# Mutating a minibinder against a Lactobacillales HTH marR-type domain-containing protein

Target sequence: MDDIQLFRILGSISRKATTEMNGLVRDLGLDNNLFLYLLRIAENEGLNQVDLSNLLQIDKTTLSRGLKKLEILGYIEKRTGSENKKYKQLFTTIKGSEVANVVANLERDYVNSSLKELNQADKVKLAKILSNIS

Starting binder: MLKVIRLKDEEAFKEAEKALKEFVKEGKLEIKYENEKNGLLILRAKKTGITFARNRYNGKLMVLIIDLENPEGYEPLEGISLEKFKKIVEEHLQ

Structure prediction before any mutation:
Amino acid sequence: MDDIQLFRILGSISRKATTEMNGLVRDLGLDNNLFLYLLRIAENEGLNQVDLSNLLQIDKTTLSRGLKKLEILGYIEKRTGSENKKYKQLFTTIKGSEVANVVANLERDYVNSSLKELNQADKVKLAKILSNIS
Amino acid sequence: MLKVIRLKDEEAFKEAEKALKEFVKEGKLEIKYENEKNGLLILRAKKTGITFARNRYNGKLMVLIIDLENPEGYEPLEGISLEKFKKIVEEHLQ
């Protein structure tokens, strides 16, 4: 296997995970990768949009559209922060927190199924290798 | 509308799962996803999504009922009886 084929496998794994997860969360209104934004906000409440764009590695316009959809669904809210006056801070609502809990369980379930054939030693080795190139 | 339902106790949750699966046997609900090990069950009626989930870290059980055509809004329902739960589900089986 050459190095280009190796990178294409990594891309395929990521794309498959995203495709499957988007299908699972569709009825929650969280397809089109909105589940990623909701989960990151739930895990990092108080981040502003710029911080979140950097965390997710997506452009600010794409994120802005997704955040608007999450607000309309009532999953997130924006609050004015005392320290970062230029951008509002992002929080889940009570509704959004309940939904994020379910989505987090779906994500864990997908990951466990996807990795079930790997033993623990292989997972540790793979994690170390991937961290060196990420 | 998203309804988030918490039943009175663990036994009521087991009976609620059983009731949902009886609706599946009757052809009123379709299972879209199930993982018994993780306590996850996603069901669909024509206009309604139903997600039965257990949080493995804190043990809390919840049932999410969402109106797929009008998903806005939020109604938490705490400590309801199994009988009331069945009635709510039946109202959404259209």

All structures and outcomes here are computed, and none is measured by experiment.

## Round 1

As long as R to F at position 44 and L to Y at position 64 are included, the binder is predicted to underperform the running best, here the starting design. Binder R44, on strand 3, forms a salt bridge with target D27, and binder L64, on strand 5, rests against target V102. The variant cannot be placed reliably on the target, so its contacts are unknown and neither mutation can be singled out. Both are dropped.

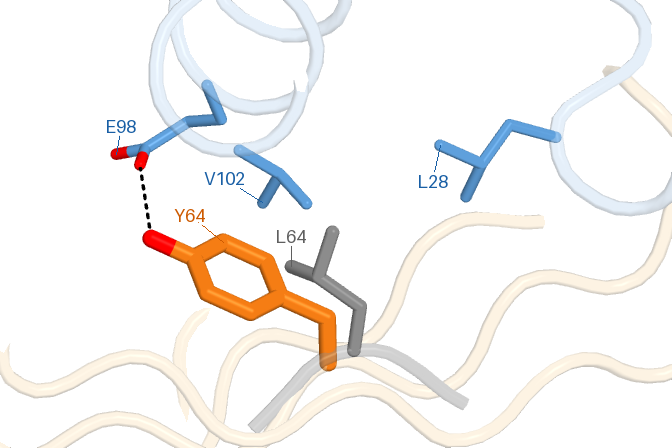
L to Y at binder position 64, with the old side chain gray, the new one orange, and target L28, E98 and V102 blue. Throughout, dashed lines are the polar contacts of just the one model drawn; the text goes by what most predictions agree on, which may be fewer bonds.

## Round 2

Y to H at position 33 is annotated as preserving predicted affinity. On strand 2, the smaller ring still meets target L24 but gives up target L106 and the hydrogen bond to target D109. Binder N35 and N55 also lose hydrogen bonds. The contacts do not explain why this costs so little. The running best stays.

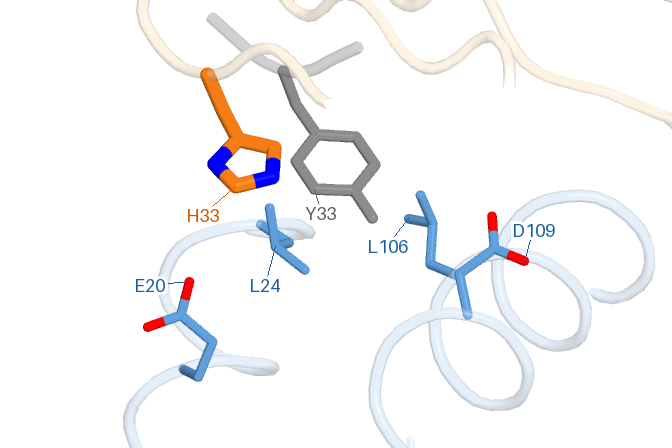
Y to H at binder position 33, with target E20, L24, L106 and D109.

## Round 3

The variant with L to V at position 2 and Y to F at position 74 is predicted to show weaker binding than the running best. Binder L2, on strand 1, lies against target K95, and binder Y74, on strand 6, covers target I94 and K95. The mutations shorten one side chain and strip the hydroxyl from the other, but no trustworthy pose emerges to show which matters. Neither is kept.

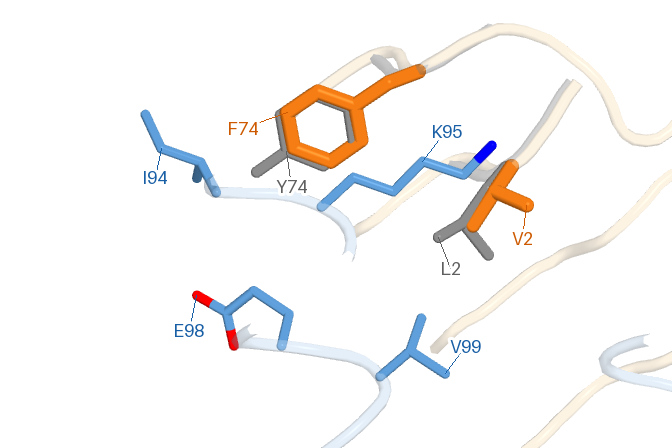
Y to F at binder position 74 and L to V at position 2, with target I94, K95, E98 and V99.

## Round 4

Model output for L to I at position 40: improved binding to the target. This strand 3 residue keeps target L106 and D109 while releasing N105, and binder L64 gains contact with target L28. Binder Y33, N35 and N38 all lose hydrogen bonds to target D109, so the contacts alone hardly explain the gain. Isoleucine branches close to the backbone and suits strands, which may help. I40 is carried forward.

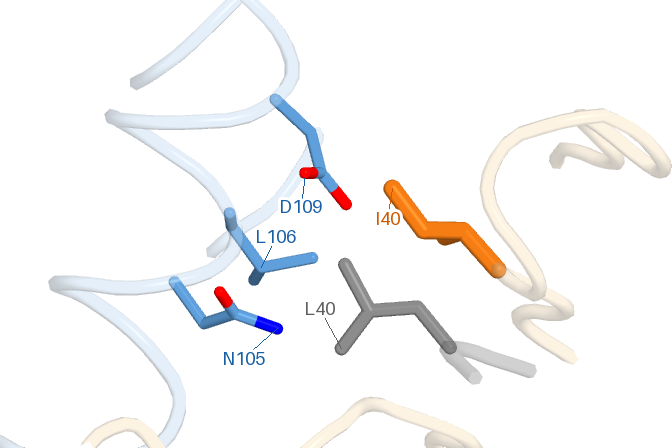
L to I at binder position 40, with target N105, L106 and D109.

## Round 5

If L to F at position 68 is engineered into this binder, the target is expected to find it a much looser partner. Both side chains reach target D27 from a loop, but in the variant binder R44 sits close to target R26, another positive charge. The larger ring may shift this edge of the interface into a repulsive arrangement. L68 stays.

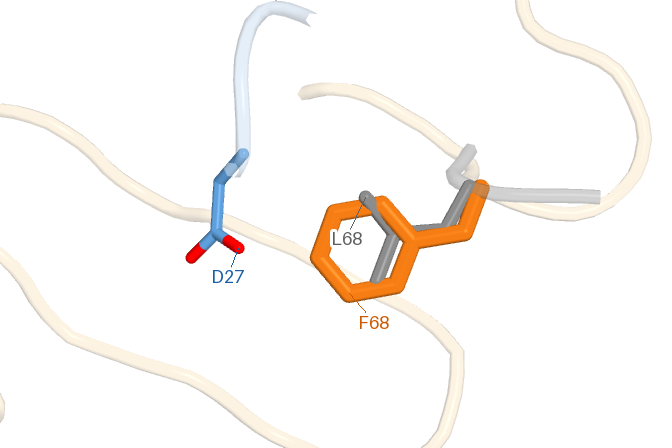
L to F at binder position 68, with target D27.

## Round 6

N to S at position 35 is evaluated for its effect on binding, and the computed call is favorable. In the running best, binder N35 on strand 2 has no lasting contact with the target. Serine hydrogen bonds to target D109, binder Y33 and N38 recover their bonds to it, and binder N55 settles against target N101. A short hydroxyl side chain seems to leave room for neighboring donors around the carboxylate. S35 joins the running best.

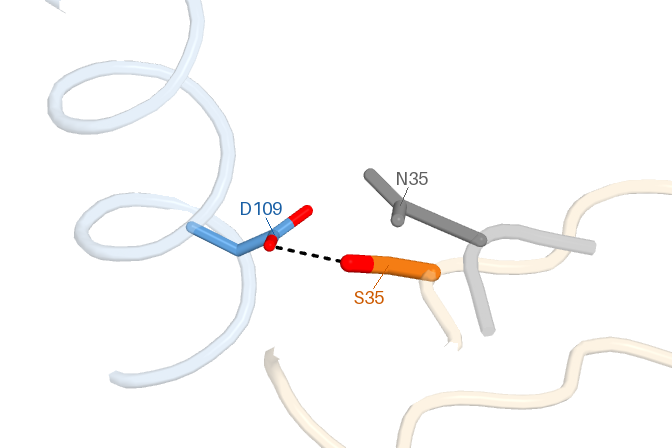
N to S at binder position 35, with target D109.

## Round 7

With L to Y at position 2, E to D at position 72 and Y to W at position 74, the binder is predicted to fall far short of the running best. Binder Y2 adds hydrogen bonds to target Y75 and the backbone of target L28. Binder D72, in a loop, loses the glutamate's faint contact with target I72 and K95. Binder W74 reaches target V99 but gives up I94 and the hydrogen bond that tyrosine now makes to target E98.

Binder V4, L64 and P71 also lose packing, so the larger rings may displace their neighbors, although no mutation is isolated. All are dropped.

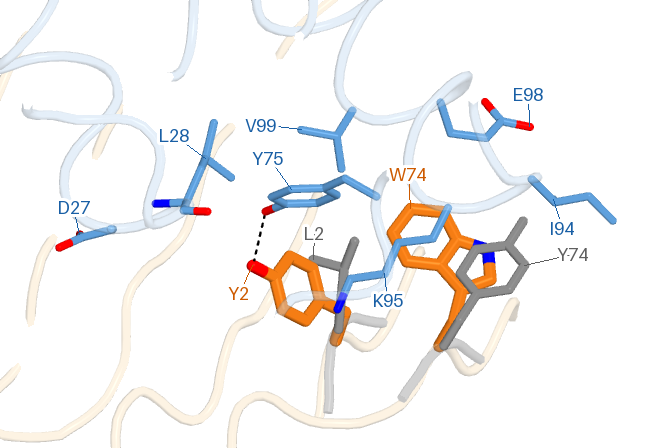
Y to W at binder position 74 and L to Y at position 2, with target D27, L28, Y75, I94, K95, E98 and V99.

## Round 8

M to E at position 62 is annotated as lowering predicted affinity. On strand 5, methionine lies against target E98 and V102. Glutamate loses that packing and brings a negative charge near target E98, a likely source of repulsion. Binder Y33 and S35 also lose their bonds to target D109, and new contacts from binder Y57 to target R108 and N112 apparently do not compensate. M62 stays.

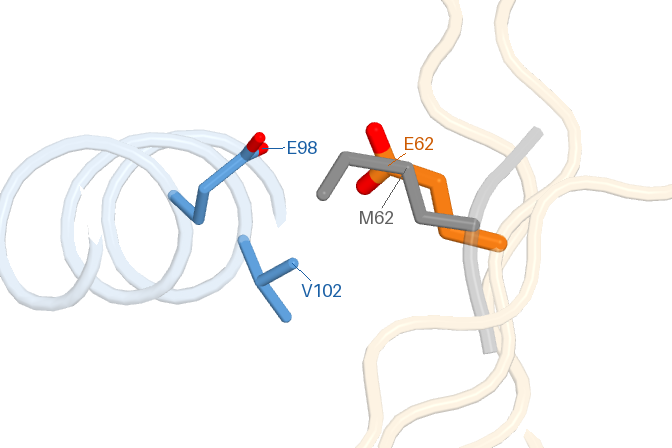
M to E at binder position 62, with target E98 and V102.

## Round 9

The variant with R to Y at position 56, M to Y at position 62 and Y to F at position 74 is expected to bind far more weakly than the running best. On strand 4, binder Y56 replaces a like-charge approach to target R108 with packing, and its backbone bonds to target N105 instead of N101. Binder Y62 loses target V102 and only grazes E98. Binder F74 keeps target I94 and K95 but has no hydroxyl for E98. The losses around target E98 may outweigh the charge relief, though the effects cannot be separated. None is kept.

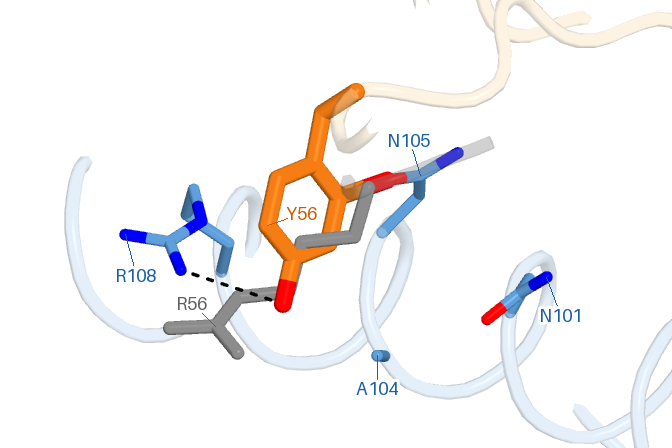
R to Y at binder position 56, with target N101, A104, N105 and R108.

## Round 10

Model output for Y to E at position 74: impaired binding to the target. Tyrosine spreads over target I94, K95 and E98 and hydrogen bonds to E98, whereas glutamate makes only a backbone hydrogen bond to K95. Binder L2 and V4 find new partners, while binder I40 and I42 lose contacts. The nearby lysine yields no salt bridge, suggesting that a ring with a donor serves better here than a negative charge. Y74 stays.

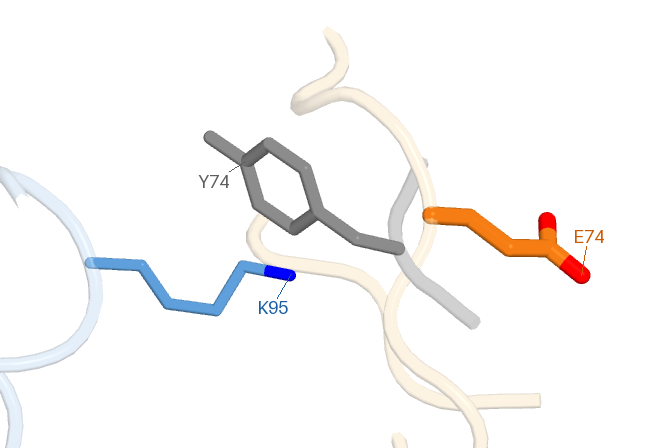
Y to E at binder position 74, with target K95 and the old binder laid onto the new pose.

## Round 11

If Y to H at position 33 and A to E at position 53 are engineered into this binder, the target is expected to find it a tighter partner. Binder H33 keeps target L24 but loses the bond to D109. On strand 4, binder A53 only brushes target V102 and L106, while glutamate lies along V102 and N105 and hydrogen bonds to N105. Binder N55 and R56 gain bonds to target N101 and N105, respectively.

The longer reach of binder E53 is a plausible cause, but histidine was tested alone only in a different background, so the credit is uncertain. Both are carried forward.

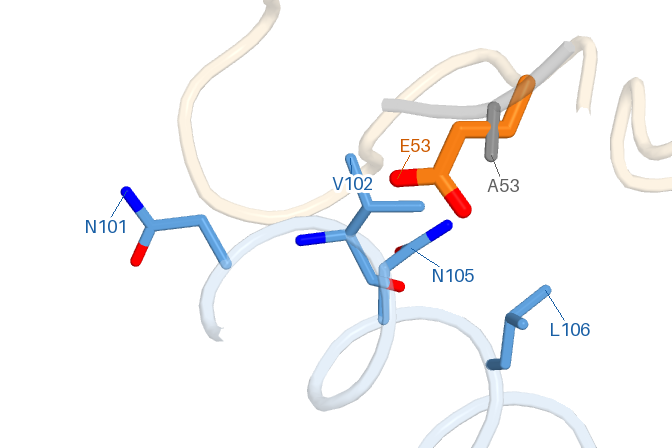
A to E at binder position 53, with target N101, V102, N105 and L106.

## Round 12

Y to Q at position 57 is evaluated, and the computed call on binding is strongly unfavorable. Glutamine still meets target R108 but loses tyrosine's hydrogen bond to target N112. The bonds just gained by binder N55 and R56 also disappear. A broad, rigid ring against the arginine may hold this part of strand 4 in place better than a flexible amide can. Y57 stays.

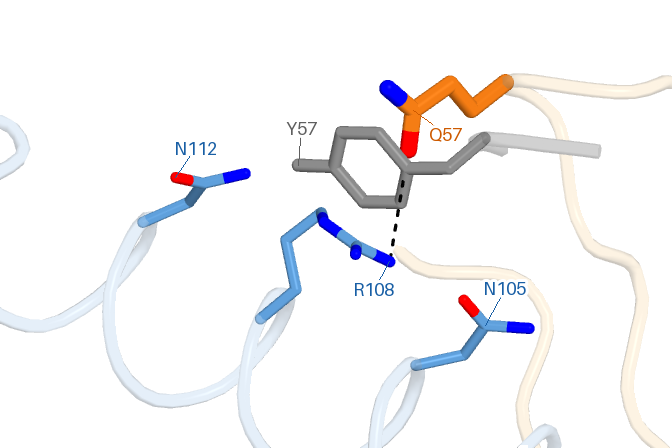
Y to Q at binder position 57, with target N105, R108 and N112.

## Round 13

As long as K to I at position 3, E to A at position 53 and R to L at position 54 are included, the binder is predicted to outbind the running best. Binder position 3, on strand 1, has no stable target contact either way. Binder A53 gives up target N105 and only skims V102, and binder L54 loses the arginine's backbone bond to target N105.

The gains lie elsewhere: binder L2 reaches target V99, binder K32 meets target D27, and binder H33 bonds to target D109, although binder I42, R44 and N55 lose contacts. The mutated residues' own contacts do not explain the result, and the effect may be indirect. All are carried forward, returning position 53 to alanine.

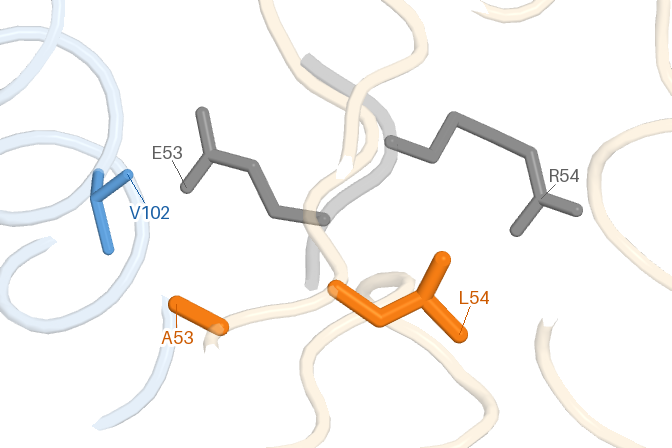
E to A at binder position 53 and R to L at position 54, with target V102 and the old binder laid onto the new pose.

## Round 14

K to N at position 32 is annotated as preserving predicted affinity. On strand 2, lysine's packing against target D27 becomes a hydrogen bond from asparagine. Binder H33 gains target L106, while binder L2 loses target V99 and binder N55 and M62 lose their contacts with target N101. These exchanges seem to balance, and the running best keeps K32.

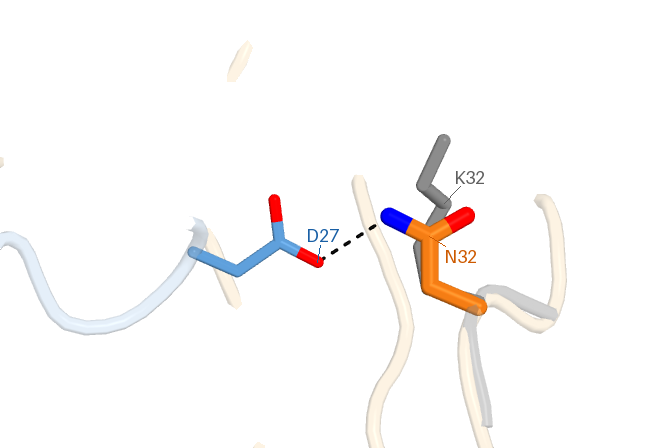
K to N at binder position 32, with target D27.

## Round 15

The variant with S to Q at position 35, Y to P at position 57 and Y to P at position 74 is predicted to bind much more weakly than the running best. Binder Q35 touches target D109 without serine's hydrogen bond. Binder P57 keeps target N101 but loses A104, N105 and R108, and binder P74 retains only slight contact with target K95. Proline offers neither a broad ring face nor a backbone donor, so it may also disturb the strands. The blame cannot be divided, and all are dropped.

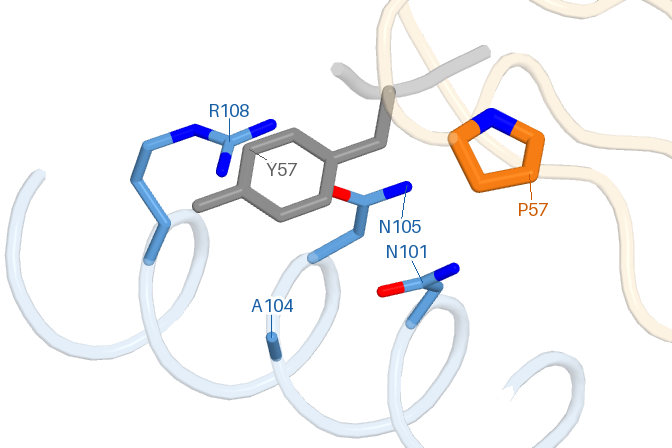
Y to P at binder position 57, with target N101, A104, N105 and R108.

## Round 16

Model output for I to V at position 66 with Y to H at position 74: essentially unaltered binding to the target. On strand 5, either residue at binder position 66 only grazes target L28 and Y75. Binder H74 still covers target I94 and K95 and hydrogen bonds to E98, so it may preserve what matters about tyrosine. Binder K60 loses its salt bridge to target E98 and binder P71 leaves target L73, while binder H33 gains target L106. The running best stays.

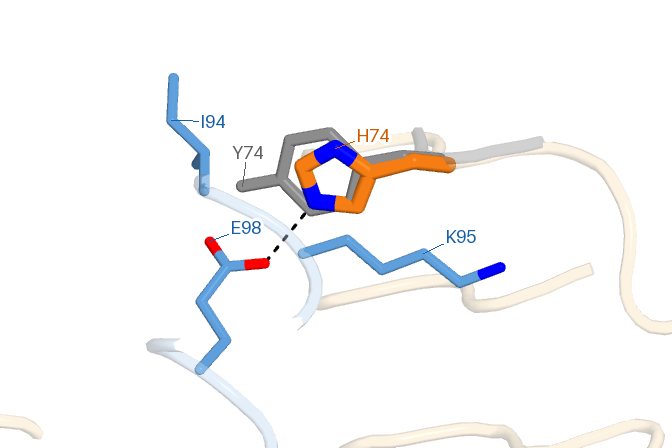
Y to H at binder position 74, with target I94, K95 and E98.

## What the predictions favor

The overall best is the round 13 design, predicted to bind far better than the start, with a confidently modelled interface. It carries K to I at position 3, Y to H at position 33, N to S at position 35, L to I at position 40 and R to L at position 54.

Final binder: MLIVIRLKDEEAFKEAEKALKEFVKEGKLEIKHESEKNGILILRAKKTGITFALNRYNGKLMVLIIDLENPEGYEPLEGISLEKFKKIVEEHLQ

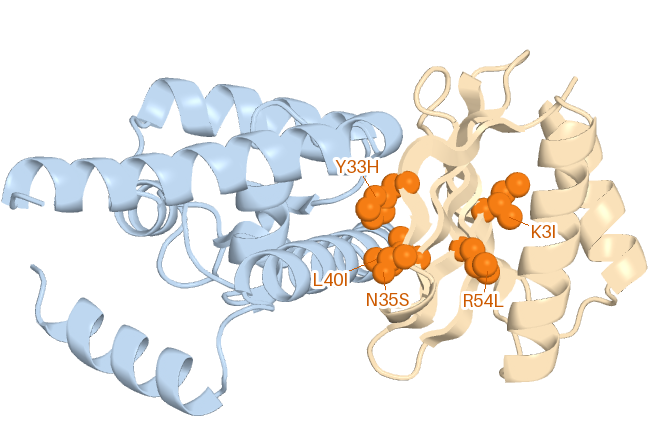
The final complex, with the target pale blue, the binder pale orange and the side chains that differ from the start as orange spheres.

The predictions favor binder strands laid across the target helix running from I94 to N112. At one end, binder position 74 suits a ring that covers target I94 and K95 and donates a hydrogen bond to E98, as tyrosine and histidine do. Binder R6 and K60 add salt bridges to that glutamate. In the middle, flexible or aliphatic side chains at binder M62, L64 and I40 meet target V99, N101, V102 and L106. Farther along, binder position 57 favors tyrosine against target R108, and target D109 takes hydrogen bonds from binder H33, N38 and a small serine at 35. Off this helix, binder R44 pairs with target D27, with leucine preferred nearby at binder position 68.

The predictions argue against glutamate at binder positions 62 and 74 near target E98, phenylalanine at 68, and loss of the ring at 57. Larger rings at binder positions 2, 62, 64 and 74 and prolines in the contacting strands also look best avoided, although these were tested only in combinations.